Designing a minibinder against an archaeal riboflavin kinase

The target is riboflavin kinase from a Candidatus Bathyarchaeota archaeon, an enzyme that phosphorylates vitamin B2. The sequence used, which may be one domain of the protein, is: MAERTEISRAQNNSRTFGFNCRCIVIMKRIQLEGLVFAGEGGGKKFLELPWVKRQITEKLGFTPYPGTLNLKLVGESRKRRKLLGKTPAEKICPAKDYCSGALFKAFIDILECGIVIPDVPDYPNDLLEVISSVNLRKTLLLKDGDKVTITVSL

The site centers on a stretch of beta strand, flanked by a short helix and nearby loops and strands. The starting binder has 93 residues: GSSSDIENRVDFEFLANGNVKAIFESRETRTDDDGSTTVIDRRVAVPNEILAAVVADDHAEMRRLWRAYKDAGNDLLADALAAVHEAYRRILQ

The binder's first strand pairs with target residues C21 to Q31, while its third helix lies over target V25 and M27. All structures and binding changes here are computed, and none has been checked by experiment. Each step makes replacements in the binder and compares the result with the reference, the best design so far.

Problem: Binder F12 pairs its backbone with target C23 and packs against C23 and V25, while binder I91 rests on target I7, C23 and V25. What happens with F12D and I91F?

Solution: Predicted affinity falls sharply, and the starting design remains the reference. The variant has no reliable binding pose to inspect. A charge beside this nonpolar patch may be costly, or the new ring may crowd it.

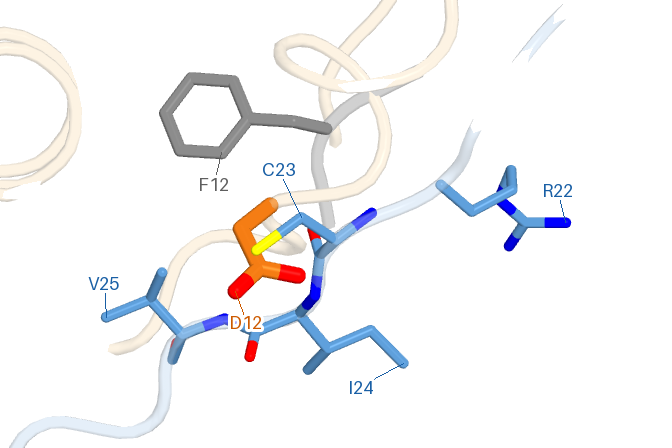
F12D, overlaid on the starting pose near target C23 and V25, with the old side chain gray, the new one orange and target residues blue. Each close-up shows one of several predicted models, with close polar atoms joined by dashes; some don't hold up in repeat predictions, and the text doesn't count them.

Problem: Binder I6 pairs with target R29 and packs against R29 and Q31, and binder Q93 touches target R4. How do I6M and Q93E fare?

Solution: Predicted affinity holds steady, so neither is kept. M6 retains the backbone bond but loses the packing, and E93 forms a salt bridge with target K105. The changes may cancel, or both may be minor.

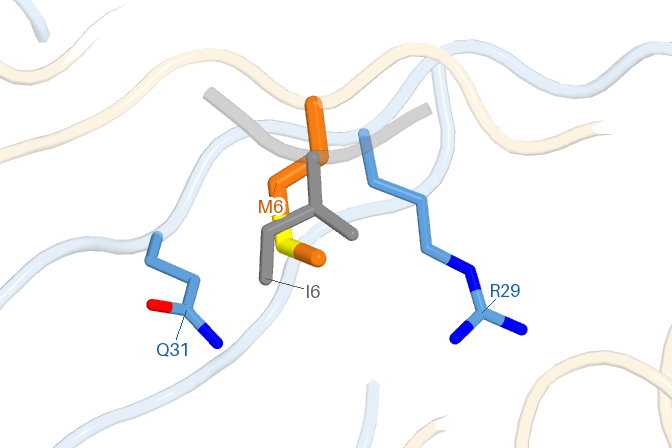
I6M beside target R29 and Q31.

Problem: Binder I91 sits against target I7, C23 and V25. What does I91D do on its own?

Solution: Predicted affinity rises, and this becomes the reference. D91 has no consistent target contact, but binder F12 and F14 now reach target I7, and F14 also meets A10. Removing the isoleucine may let the target's N-terminal segment settle differently, though the contacts do not fully explain the gain.

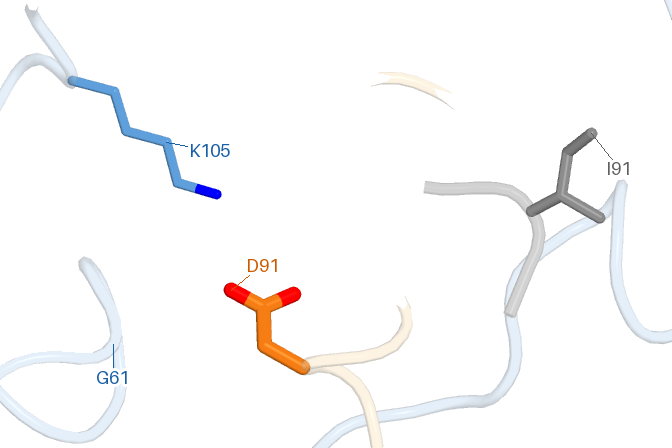
I91D, with target G61 and K105 drawn.

Problem: Binder E13 only grazes target N20, C21 and R22. Binder L15 packs against target N20 and makes a backbone hydrogen bond to S14. Do E13D and L15F change anything?

Solution: There is little change in predicted affinity, and the reference stays. D13 hydrogen-bonds to target N20 and F15 packs against it, but binder F12 and F14 lose target I7, perhaps offsetting any benefit.

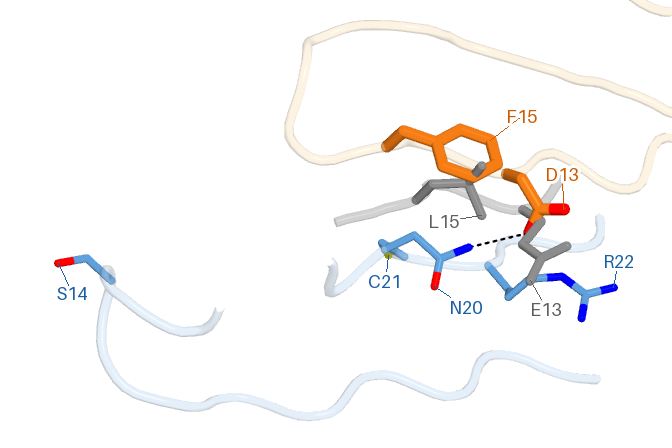
E13D and L15F near target S14, N20, C21 and R22.

Problem: Binder S3 lies against target E76 and R80, and binder L15 still contacts target S14 and N20. What follows from S3A and L15G?

Solution: Predicted affinity rises, and both are carried forward. A3 keeps the same neighbors, G15 hardly reaches the target, and binder T31 gains a hydrogen bond to target R80. Alanine may sit more comfortably against the helix, or glycine may relax the strand's end. The contacts with target I7 disappear from F12 and F14, so those seem dispensable.

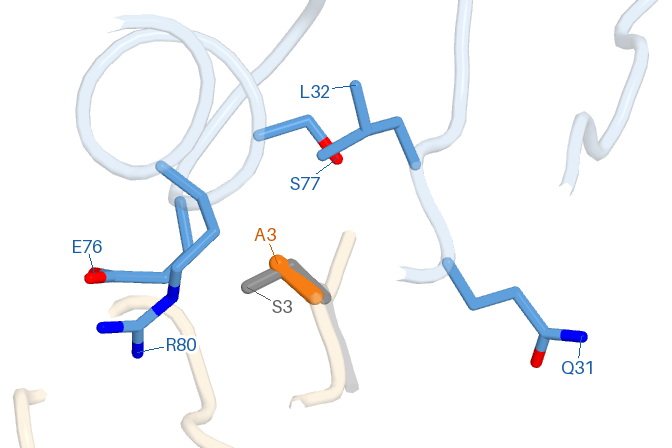
S3A among target Q31, L32, E76, S77 and R80.

Problem: In the loop after the first strand, binder A16 shares a backbone hydrogen bond with target F19. What is the effect of A16P?

Solution: Predicted affinity is essentially unchanged, and alanine stays. Proline, which has no backbone NH, loses the bond and only brushes target G18 and N20. This bond at the fringe probably contributes little.

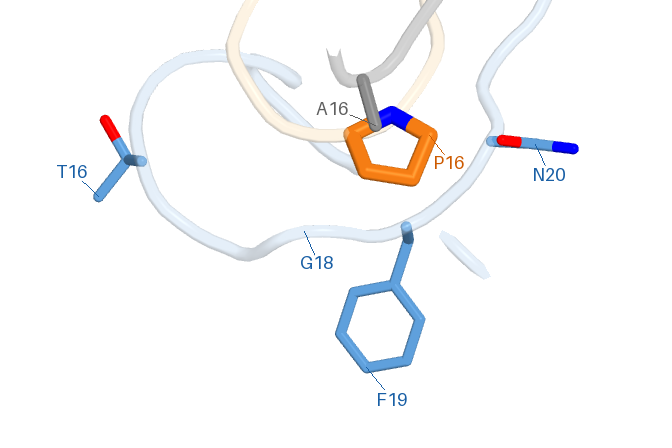
A16P near target G18, F19 and N20.

Problem: Binder E7 lies across target I26 and K28, and binder F14 pairs with target C21. How does the design respond to E7D and F14Y?

Solution: The pair leaves predicted affinity level and is set aside. D7 trades packing for a salt bridge with target K28, while Y14 keeps the backbone bond and packs against C21. With the pairing intact, these side chains seem to matter little.

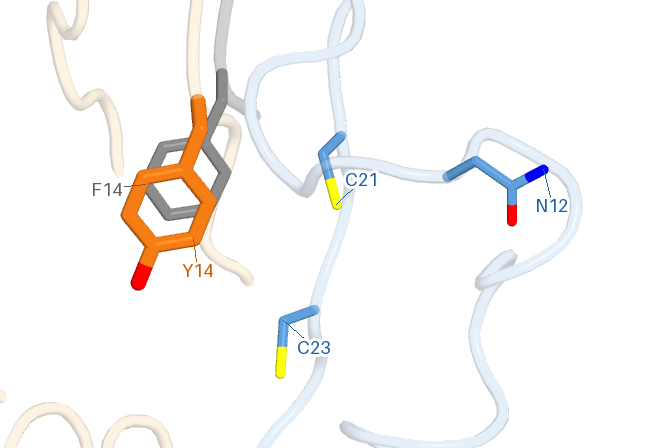
F14Y beside target N12, C21 and C23.

Problem: Binder D11 forms a salt bridge with target R22 and packs against I24. What about the longer acid, D11E?

Solution: Predicted affinity barely moves, and the reference is retained. E11 makes the same contacts, suggesting that either acid can reach the flexible arginine.

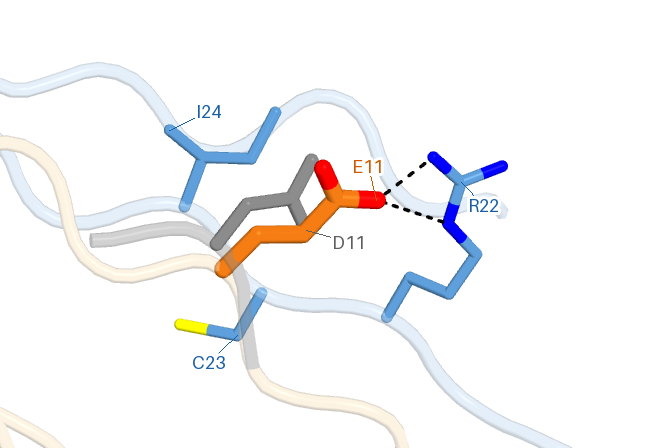
D11E beside target R22, C23 and I24.

Problem: Binder A87 faces target V25 and M27. In the current reference, binder D91 touches target I7 and forms a salt bridge with R9. What do A87F and D91E bring?

Solution: A large fall in predicted affinity rules them out. F87 contacts target I7, C23 and V25, and E91 keeps I7 but loses R9. Binder R89 also loses its salt bridge to target E112, and W66 loses target D109. The ring may wedge the helix out of position, although the longer acid could also be responsible.

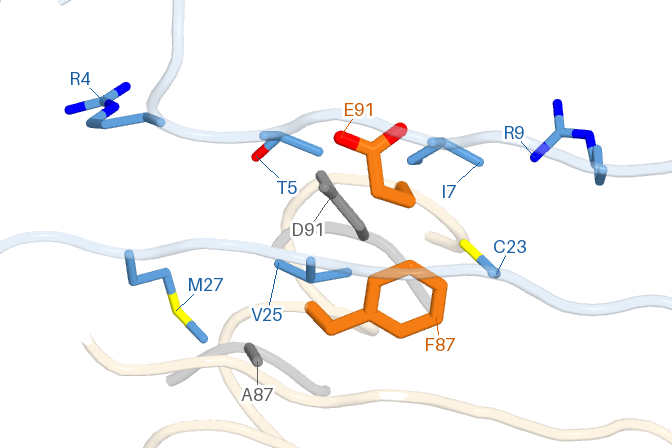
A87F and D91E among target I7, R9, C23, V25 and M27.

Problem: Binder D32, on the second strand, is barely within reach of target E76. Does D32E matter?

Solution: Predicted affinity stays where it was, as does the reference. E32 is just as marginal a contact, so the extra length apparently finds nothing useful.

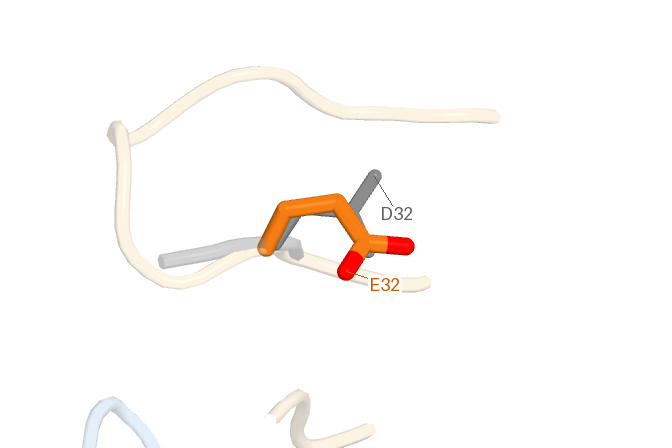
D32E, with no target residue close enough to draw.

Problem: Binder S2 makes a backbone hydrogen bond to target S77, and binder A83 scarcely reaches target M27. What comes of S2A and A83M?

Solution: With these, predicted affinity rises and the reference is updated. A2 makes backbone hydrogen bonds to target E33 and S77, and binder G1 now bonds to the backbone of V74, E76 and S77. M83 packs against target M27 and R29, while binder E86 loses its salt bridge to R29. A better-anchored N-terminus and a filled gap under the helix are both plausible causes.

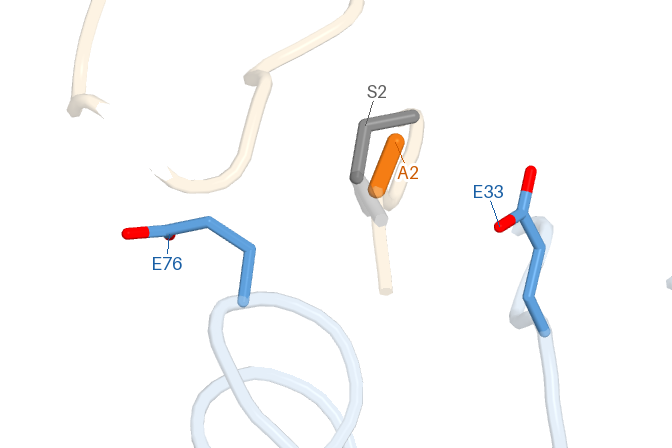
S2A near target E33 and E76.

Problem: Binder E13 now packs against target R22, and binder R30 forms a salt bridge with target E33. Where do E13D and R30A lead?

Solution: Predicted affinity falls, so both are dropped. D13 barely reaches target C21, A30 loses the salt bridge, and binder G1 lets go of target V74 and S77. E13D was tolerated alongside L15F, which casts suspicion on R30A, but that was a different reference.

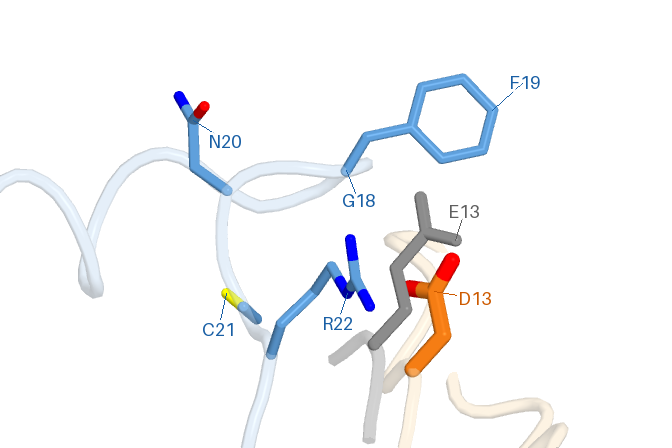
E13D near target N20, C21 and R22.

Problem: Binder S4 pairs with target Q31, and binder I6 pairs with and packs against target R29. What is the result of S4K and I6V?

Solution: Predicted affinity falls steeply, and the reference stands. Both backbone bonds survive and K4 packs against Q31, but V6 loses its packing and binder G1 loses target V74, E76 and S77. Since I6M shed that packing without apparent harm, the displaced N-terminus is the likelier explanation.

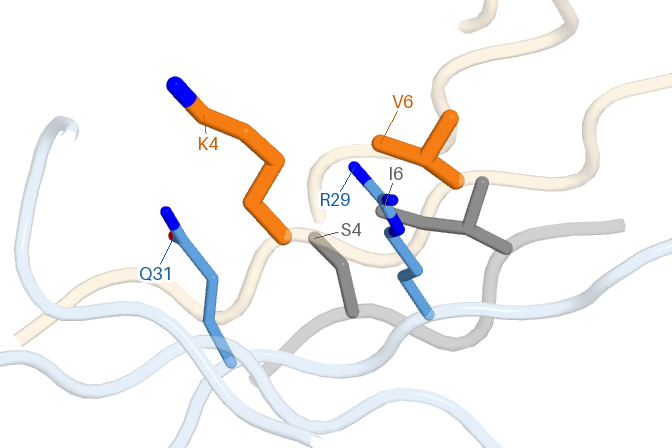
S4K and I6V beside target R29 and Q31.

Problem: Binder D11 still contacts target R22 and I24, while binder A82 has no regular partner on the target. How do D11E and A82P perform together?

Solution: Predicted affinity rises, and the pair joins the reference. E11 repeats the old contacts, and P82 packs against target F107 and I110. Binder M83 shifts from target M27 to F107, and binder E86 gains a salt bridge with K105. D11E alone was neutral earlier, so the likely contributor is proline, whose nonpolar ring suits this hydrophobic patch.

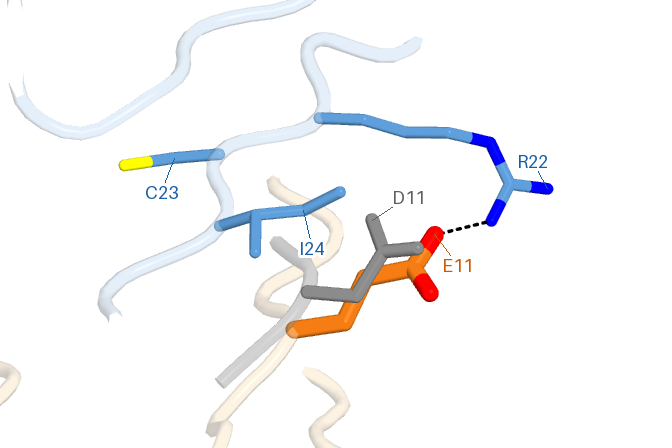
D11E next to target R22, C23 and I24.

Problem: Binder S4 and F12 pair their backbones with target Q31 and C23, respectively. What happens with S4L and F12W?

Solution: This time predicted affinity falls, and neither is adopted. The pairing persists, and L4 adds packing against target Q31 and a backbone hydrogen bond to R80, but binder G1 again loses V74, E76 and S77. As with lysine, a larger residue at position 4 may unseat the N-terminus, though tryptophan's role cannot be separated.

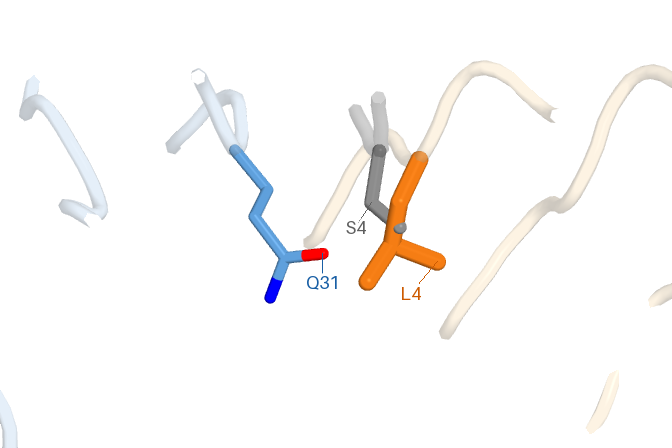
S4L beside target Q31.

Problem: Binder R9 packs against target I24, and binder F14 both pairs with and packs against target C21. Do R9M and F14H make a difference?

Solution: Predicted affinity is much the same, leaving the reference in place. M9 still covers I24, presumably as arginine's nonpolar stem did. H14 loses the packing but, like tyrosine, keeps the backbone bond.

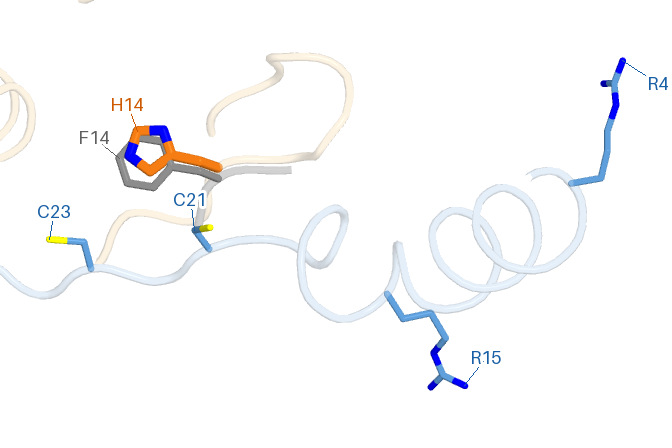
F14H among target R4, R15, C21 and C23.

Problem: Binder T31 touches target E76 and hydrogen-bonds to R80. What does T31V do?

Solution: No clear shift in predicted affinity appears, and threonine stays. The similarly shaped valine keeps the E76 contact but has no hydroxyl for R80, so that hydrogen bond seems optional.

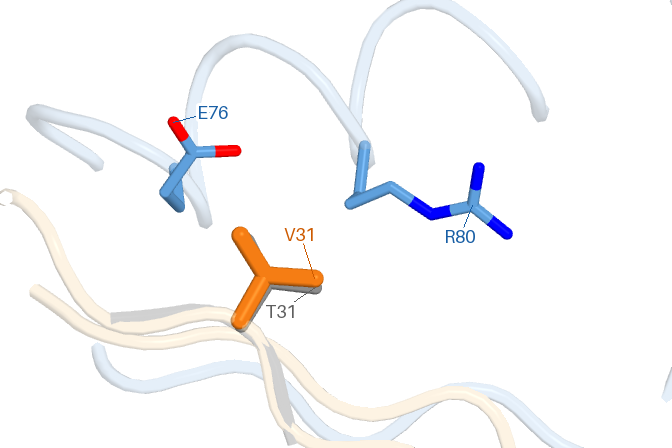
T31V near target E76 and R80.

Problem: Binder E7 packs against target I26 and K28. Binder R89 forms a salt bridge with target E112 but also sits near the positive K105. How do E7Y and R89H turn out?

Solution: Predicted affinity remains level, and they are not kept. Y7 covers the same residues, while H89 makes no lasting contact. Losing an attraction and a repulsion together may roughly balance out.

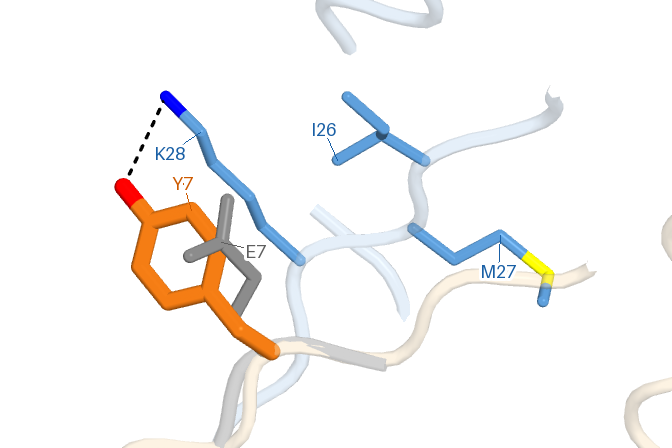
E7Y beside target I26, M27 and K28.

The best design overall comes from step 14 and carries S2A, S3A, D11E, L15G, A82P, A83M and I91D. Its interface is modelled with confidence, and its predicted affinity is far above that of the start. Its sequence is: GAASDIENRVEFEFGANGNVKAIFESRETRTDDDGSTTVIDRRVAVPNEILAAVVADDHAEMRRLWRAYKDAGNDLLADALPMVHEAYRRDLQ

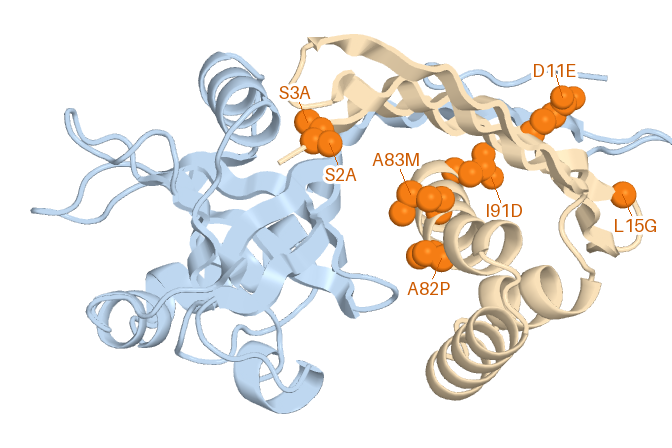
The final complex, with the target pale blue, the binder pale orange and side chains that differ from the start as orange spheres.

The predictions favor a binder whose strand pairs through positions 4, 6, 8, 10, 12 and 14 with target Q31 back to C21. Side chains at 7, 9 and 14 can vary, and either acid at 11 serves target R22. At the N-terminus they favor small residues, with alanine at 2 and 3, serine at 4 and G1 held against target V74, E76 and S77. Nearby, binder D5 and R30 supply opposite charges to target R80 and E33.

On the third helix, the predictions favor nonpolar proline and methionine at 82 and 83 against target F107, I110 and the stem of R29, alanine at 87 over V25 and M27, and aspartate rather than isoleucine at 91. They argue against whatever loosens the N-terminus, including larger residues at 4 and loss of R30, and against aspartate at 12 or phenylalanine at 87 or 91. Each of these was tried only in a pair, so the warnings are tentative.